Target, a Brachymonas IrrE N-terminal-like domain-containing protein: MLADLRAAGFPEPEIQAVRNTPPMWEQLTRFYAQGGRVQAIPAAFSAANGHPSAISFYVPEDPAQRTHSRYSSLAHELGHALFYPEQWNAMDSFGSAEAYARSREMGEAHAWLNQYTLCLEKVGGRSEL

Starting minibinder: LSKPKLTLIINLKKLIYYVRQFSKGNLEKGIKLLVDIYAEVTREYFPEYEIKSIKLNKKTKILKIELA

Co-folded model of the target and the binder:
């Protein structure tokens, strides 16, 4: 787990926040126990993306281009992966366009609210939201 | 004094696009859907708080949730 966070460009203070914030550590541990992994993808831009089996960080080679909080992004993507993975089901698996849209909005709401809870509990300093 | 008020600021960005795209383009229905979804999920994550308001600024796409 920790080596993957380092590879994803987490600065050491944020790695310590992940280790030392019990609800964050518990969620990350559950994600890995389900077969999930945090992974780094080389890119020209800084971003994060979630899936039930992978949380991907797009990591620029230049550290100065790594412009957003890794901790907050991890909290957001854990909300998707752990608490509403159904949002990633194929569009034709839903009975209507409304059901599909509701599923996507539910997933994003879980991501935001999980992010807020983990950022409020964060040990070792604030992260951007 | 017991517990401070909490204000959540959520930038919906392109979320309204999904609702408009898949709710037959009815923006007012889509906004009601978003408010209902965020009320439901907020109660799950913050059960110790009362939701005082949930308001969407249609222009900025910012959803503001006030808890007490």
């Amino acid at each position: 787990m920790l080596a993957d966070l380092r590879a994803a460009g987490f600065p050491e203070p944020e790695i310590q926040a992940v280790r030392n914030t019990p609800p964050m550590w518990e969620q990350l541990t559950r994600f890995y126990a389900q077969g999930g992994r945090v992974q780094a993808i080389p890119a020209a831009f800084s971003a994060a993306n979630g899936h039930p089996s992978a949380i991907s960080f797009y990591v620029p080679e230049d550290p100065a281009q790594r412009t957003h909080s890794r901790y907050s992004s991890l909290a957001h993507e854990l909300g998707h992966a752990l608490f509403y993975p159904e949002q990633w089901n194929a569009m034709d698996s839903f009975g209507s366009a409304e059901a599909y849209a509701r599923s996507r909005e539910m997933g994003e709401a879980h991501a935001w609210l999980n992010q807020y809870t983990l950022c409020l509990e964060k040990v070792g300093g604030r992260s951007e939201l | 004094l017991s517990k401070p008020k909490l204000t959540l600021i959520i930038n919906l960005k392109k979320l309204i696009y999904y609702v408009r795209q898949f709710s037959k383009g009815n923006l007012e229905k889509g906004i009601k859907l978003l408010v209902d979804i965020y009320a439901e999920v907020t109660r799950e994550y913050f059960p110790e708080y009362e939701i005082k308001s949930i308001k969407l600024n249609k222009k900025t796409k910012i959803l503001k949730i006030e808890l007490a």

The binder's two helices lay against a largely helical target surface, with helix 2 running from target Glu98 to Asn114. Its first strand met target Trp112, Tyr116 and Leu120, and binder Ile9 made a backbone hydrogen bond to Tyr116. Below, residues numbered up to 68 belong to the binder, and higher numbers to the target. All structures, and all effects on binding, were computed rather than measured.

## Mutant 1

N11L and E44D altered Asn11 in strand 1, which grazed target Trp112, and Glu44 in helix 2, which grazed His110. The pair was predicted to be neutral. Leu11 remained marginal and Asp44 made no lasting contact, suggesting peripheral positions.

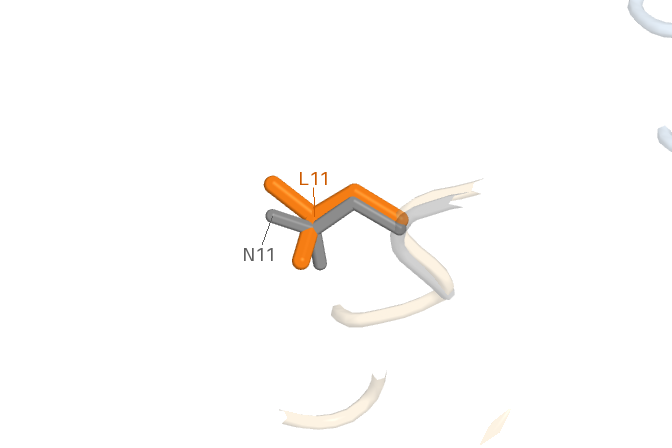
N11L, with no target residue near enough to draw; close-ups show old side chains in gray, new ones in orange and target residues in blue. Dashes in these pictures mark polar contacts in a single prediction; the text follows the consensus of the predictions, so the two can differ.

## Mutant 2

Y18F and F22Q changed helix 1 residues that touched target Arg104 and Ala97/Tyr100/Ala101, respectively; Y38F changed a helix 2 ring lying on Ala109 and Leu113. Predicted binding was essentially unchanged. Phe18 added Ala101 and Phe38 added Trp112, but Gln22 kept only Ala101 and Ile9 lost its hydrogen bond, so gains and losses may have cancelled.

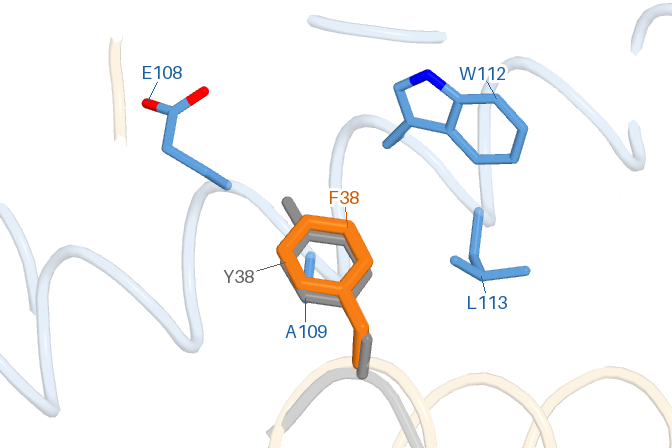
Y38F beside target Ala109, Trp112 and Leu113.

## Mutant 3

L6I altered a strand contact with target Leu120, and E40L removed a salt bridge to Arg102. The mutant underperformed in silico. Ile6 lost its contact, while Leu40 settled against Met106, apparently too little compensation.

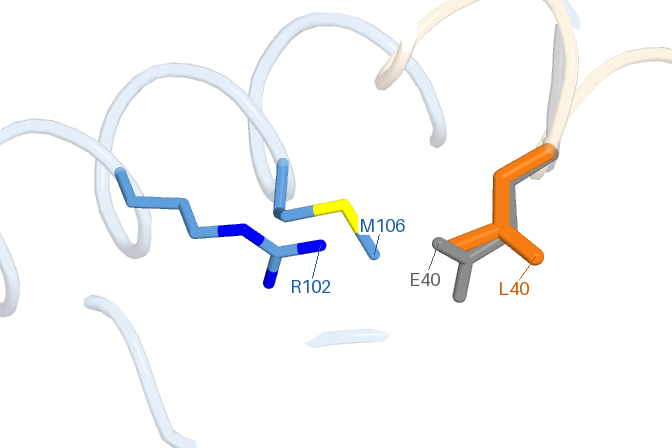
E40L with target Arg102 and Met106.

## Mutant 4

L8F, I37E and F46T replaced residues resting on target Tyr116, Arg102/Glu105/Met106 and Leu113/Leu120, respectively. Together they were predicted to be strongly deleterious. No reliable binding arrangement emerged; a carboxylate near Glu105 and the loss of the Phe46 ring were plausible causes.

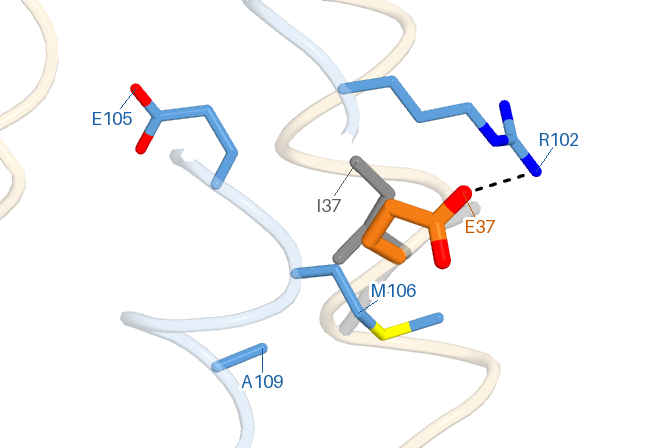
I37E near target Arg102, Glu105 and Met106.

## Mutant 5

K29Y removed helix 2's salt bridge to target Glu98, and Y38H replaced the ring on Ala109 and Leu113. Predicted binding was much weaker. Tyr29 found no steady partner and His38 retained only Ala109, perhaps being too small and polar for this nonpolar patch.

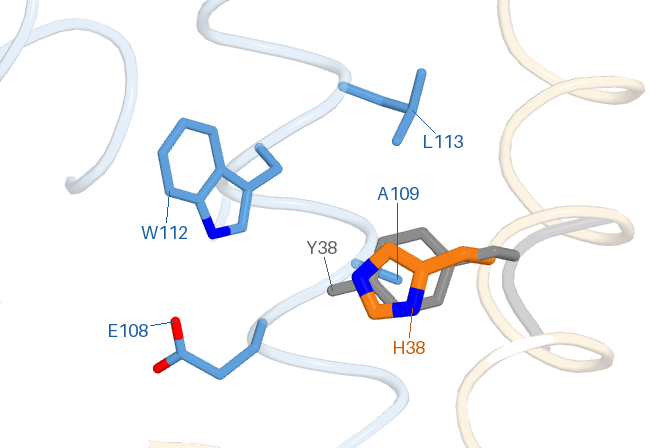
Y38H facing target Ala109, Trp112 and Leu113.

## Mutant 6

Y38V and F46L exchanged two rings that flanked target Leu113 for aliphatic side chains. This was expected to hurt badly. The complex could not be modelled with confidence, suggesting that hydrophobicity alone was insufficient at one or both positions.

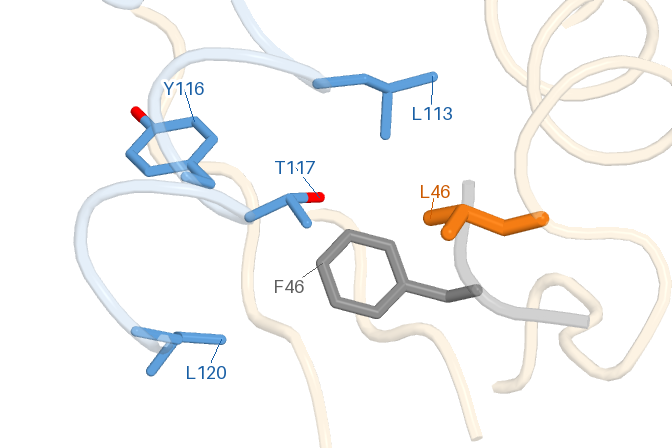
F46L near target Leu113, Tyr116 and Leu120.

## Mutant 7

K3H changed a loop residue with no stable target contact, and Y38F removed the hydroxyl from the ring on Ala109 and Leu113. The pair was predicted to be beneficial and became the running best. His3 made no steady contact either, whereas Phe38 additionally reached Trp112. Better nonpolar packing was a plausible explanation, although neither mutation was tested alone.

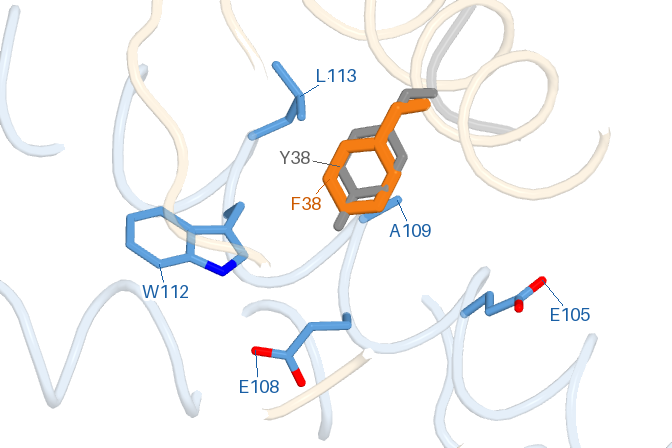
Y38F among target Ala109, Trp112 and Leu113.

## Mutant 8

L8A and V19L altered contacts with target Tyr116 and Ala101. Y45F changed a helix 2 residue that hydrogen-bonded to His110 and also touched Leu113 and Asn114. The mutant fell far behind the running best in silico. Ala8 still met Tyr116, Leu19 only brushed Glu105, and Phe45 added Phe83 but lacked the hydrogen bond. Ile9 and Tyr18 lost theirs too, possibly outweighing a new one between Glu44 and His110.

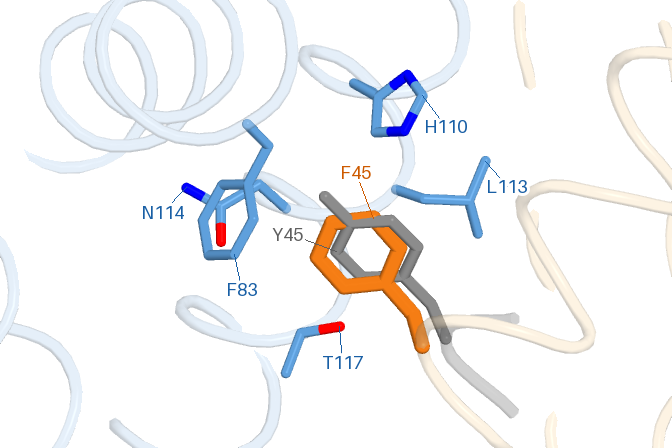
Y45F with target Phe83, His110, Leu113 and Asn114.

## Mutant 9

I10P, F22N and I37T replaced residues touching target Trp112, Met91/Ala97/Tyr100 and Arg102/Glu105/Met106, respectively. A large loss of binding was predicted. Pro10 still met Trp112, but Asn22 reached only Ala101 and Thr37 lost Arg102. Reduced nonpolar packing, or proline straining the strand, could have been responsible.

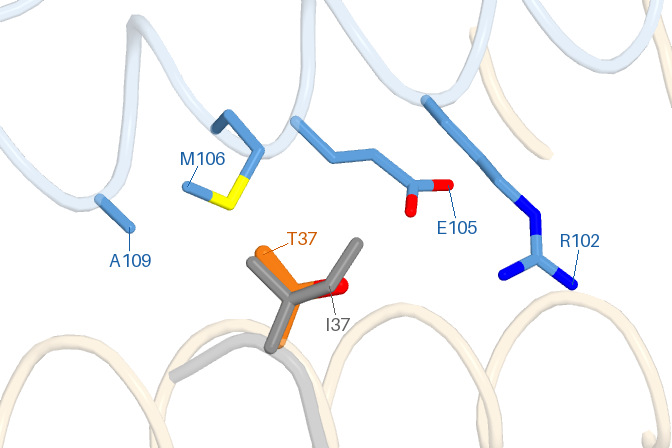
I37T beside target Arg102, Glu105 and Met106.

## Mutant 10

L15V and V19R changed helix 1 contacts with target Glu105/Glu108 and Ala101, while L33V changed a residue skimming Arg102. The set was expected neither to help nor to hurt. Val15 kept only Glu108, and Val33 rested on Arg102. Arg19 formed salt bridges to Glu98 and Glu105, but repulsion from nearby Arg102 may have offset them.

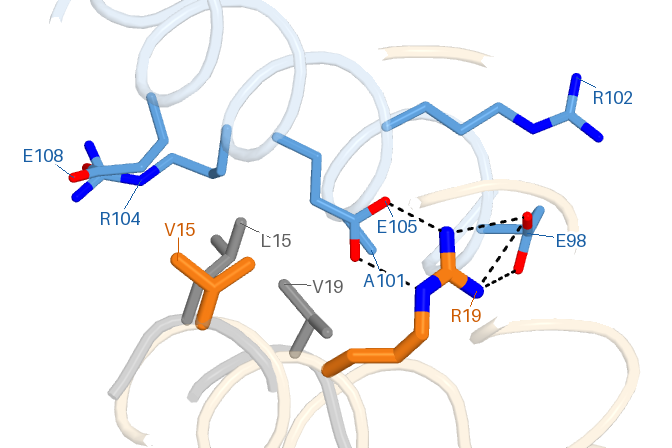
V19R and L15V near target Glu98, Arg102, Glu105 and Glu108.

## Mutant 11

L33R, I37V and F38Y all lay in helix 2, where the old residues grazed target Arg102, touched Arg102/Glu105/Met106 and covered Ala109/Trp112/Leu113, respectively. Predicted binding stayed about level. Arg33 paired with Glu98 and Glu105, and Val37 preserved its partners. Tyr38 kept only Ala109 and the strand's hydrogen bond disappeared, perhaps cancelling the electrostatic gain.

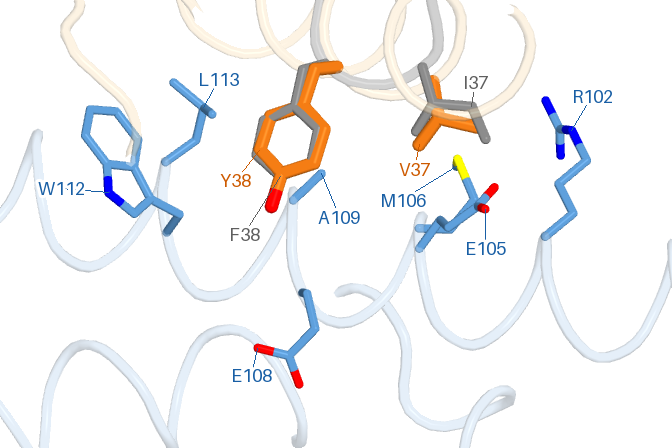
I37V and F38Y along target Met106, Ala109, Trp112 and Leu113.

## Mutant 12

L34R and T42F enlarged helix 2 residues that rested on target Glu105 and Leu113. They were predicted to be highly deleterious. Arg34 formed a salt bridge to Glu105 and Phe42 kept Leu113, but Leu6, Ile9 and Leu15 lost contacts. The added bulk may have shifted the binder.

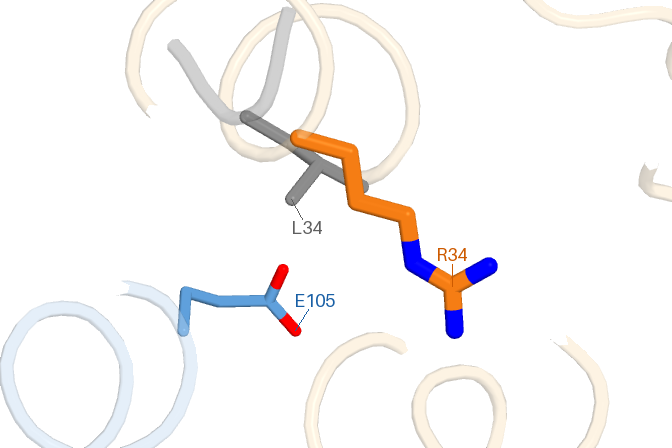
L34R with target Glu105.

## Mutant 13

L33M and L34Y altered residues beside target Arg102 and Glu105, and V41I enlarged one nestled among Met106, Ala109, His110 and Leu113. The mutant underperformed markedly in silico. All three kept their partners, and Tyr34 added a hydrogen bond involving the backbone with Glu105. However, Tyr18 and Val19 lost contacts, suggesting that crowding along helix 2 displaced helix 1.

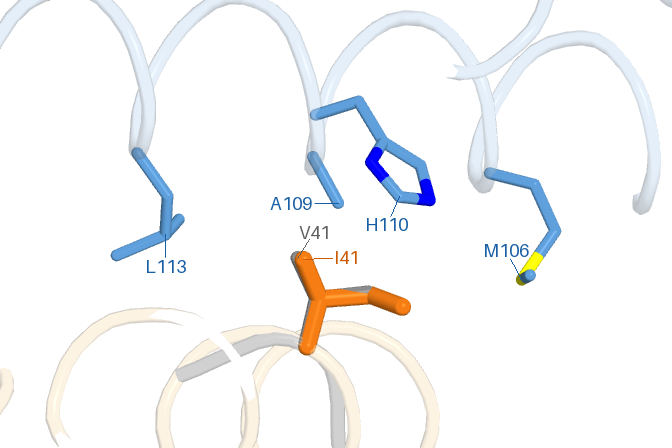
V41I among target Met106, Ala109, His110 and Leu113.

## Mutant 14

L15S replaced a leucine on target Glu105 and Glu108. Y18F changed a ring that hydrogen-bonded to Tyr100 and touched Arg104, and I37V trimmed the residue on Arg102/Glu105/Met106. Predicted binding was stronger, and this became the running best. Ser15 hydrogen-bonded to Glu105, Phe18 spread across Tyr100, Ala101, Arg104 and Glu105, and Val37 kept its partners. Lys29 also regained its salt bridge to Glu98. The smaller side chains may together have allowed closer seating.

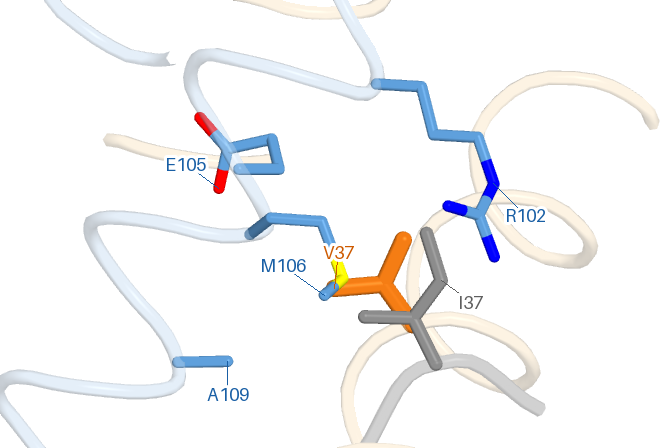
I37V against target Arg102, Glu105 and Met106.

## Mutant 15

S15T and L34I introduced β-branching at two positions facing target Glu105, where Ser15 had made a hydrogen bond and Leu34 had packed. The pair was expected to hurt. Ile34 kept its contact, but Thr15 lay against Glu108 without the hydrogen bond, and Phe18 and Leu33 lost Glu105. The fit around this glutamate appeared sensitive to shape.

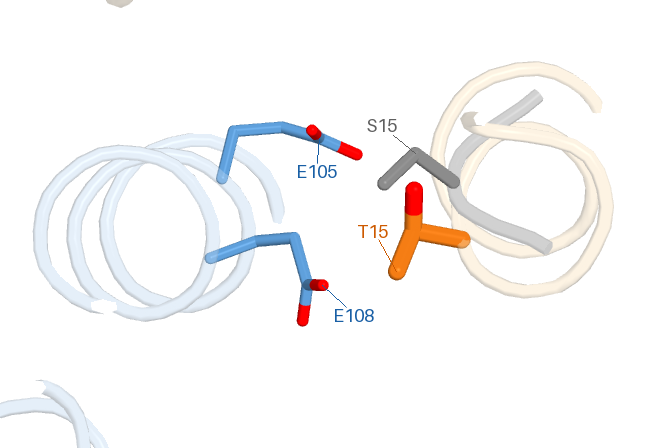
S15T with target Glu105 and Glu108.

## Mutant 16

L33F, F38I and V41T changed helix 2 residues touching target Arg102/Glu105, Ala109/Trp112/Leu113 and Met106/Ala109/His110/Leu113, respectively. Predicted binding dropped sharply. Phe33 kept only Arg102, Ile38 scarcely reached Ala109, and Thr41 lost Met106, consistent with an eroded hydrophobic core at the interface.

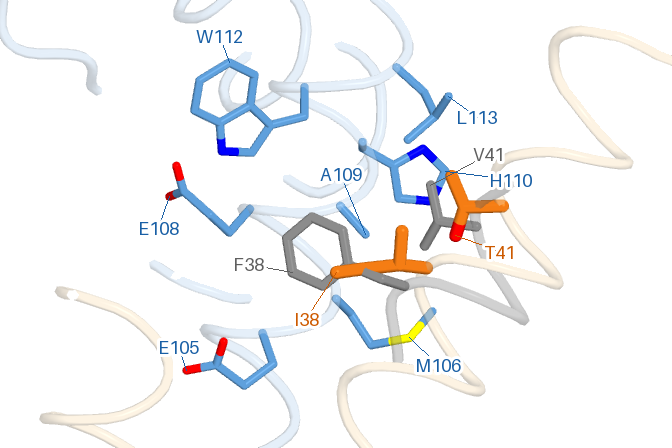
V41T and F38I facing target Met106, Ala109, Trp112 and Leu113.

## Mutant 17

S15Y replaced the hydrogen-bond donor to target Glu105, K29Q removed the charge paired with Glu98, and V41N changed the valine between Met106 and Leu113. The combination was predicted to be severely deleterious. No dependable complex was obtained, leaving the cause uncertain, although burying an amide at position 41 was a plausible cost.

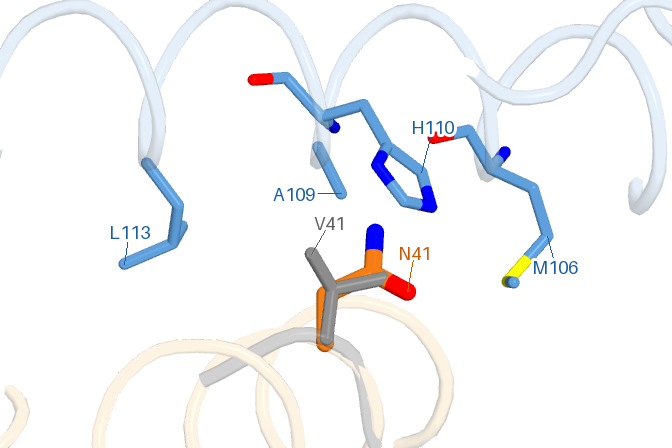
V41N, overlaid on the earlier design's pose, with target Met106, Ala109, His110 and Leu113.

## Mutant 18

F18M replaced the ring spanning target Tyr100, Ala101, Arg104 and Glu105, while L33M and V37T altered residues on Arg102 and Glu105, the valine also touching Met106. In silico, the mutant trailed the running best. Met18 and Met33 made only glancing contacts, and Lys29 lost its salt bridge. Thr37 hydrogen-bonded to Arg102, which apparently did not repay the lost packing.

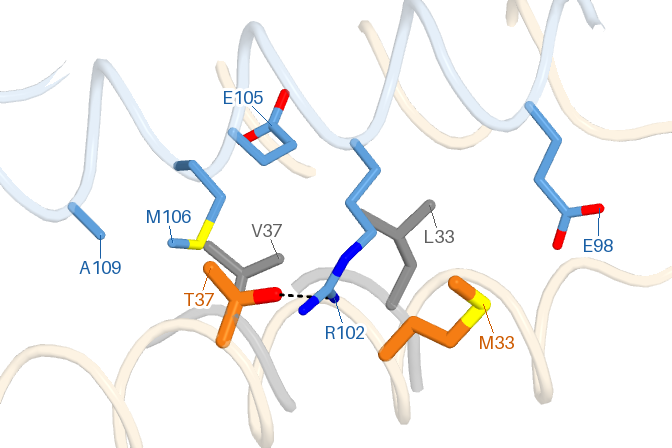
V37T and L33M near target Arg102, Glu105 and Met106.

## Mutant 19

I10W enlarged the strand residue on target Trp112, and Y45S removed the ring that engaged His110, Leu113 and Asn114. Predicted binding was far weaker. Trp10 added Leu113, but Ser45 merely brushed it, and Leu6, Ile9 and Phe38 lost contacts. Both strand crowding and the missing tyrosine may have contributed.

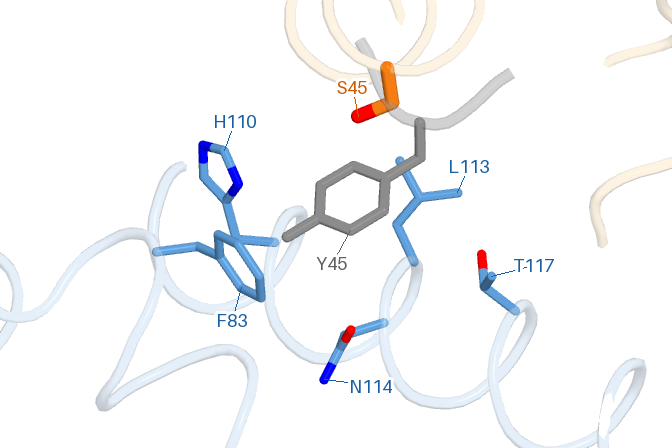
Y45S beside target His110, Leu113 and Asn114.

## Final design and target preferences

The overall best was mutant 14, which carried K3H, L15S, Y18F, I37V and Y38F. Its interface was confidently modelled, and its predicted binding was far stronger than that of the starting design.

Final sequence: LSHPKLTLIINLKKSIYFVRQFSKGNLEKGIKLLVDVFAEVTREYFPEYEIKSIKLNKKTKILKIELA

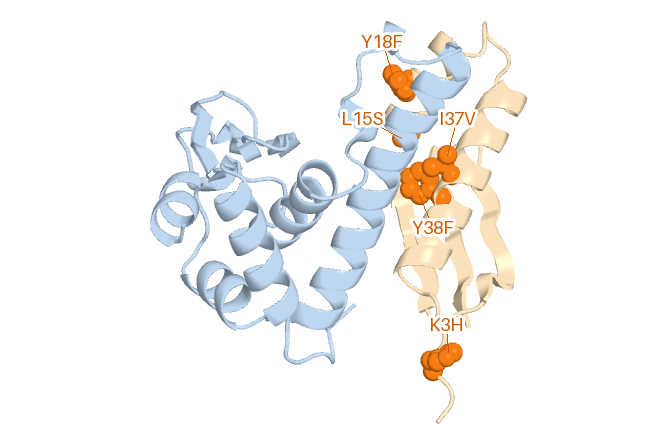
The final complex, with the target in pale blue, the binder in pale orange and side chains differing from the start as orange spheres.

Because mutations were always combined, preferences at single positions remained inferences. The predictions favored a hydrophobic helix 2 face over target Met106, Ala109, Trp112 and Leu113, with valine or isoleucine at binder position 37, a large ring at 38, preferably phenylalanine, and valine at 41. Tyr45 added a hydrogen bond to target His110, and Phe46 covered Leu113 and Leu120, next to the strand's contacts with Trp112 and Tyr116.

Around target Glu105, the predictions favored a small hydrogen-bond donor, Ser15, alongside Phe18 and Leu34. Binder Phe22 covered target Met91, Ala97 and Tyr100, while Lys29 and Glu40 complemented Glu98 and Arg102. Additional salt bridges brought no net predicted gain. The changes to avoid, on these predictions, were polar residues at 37 or 41, loss of the large rings at 18, 38, 45 or 46, and extra bulk at 34, 41 or 42.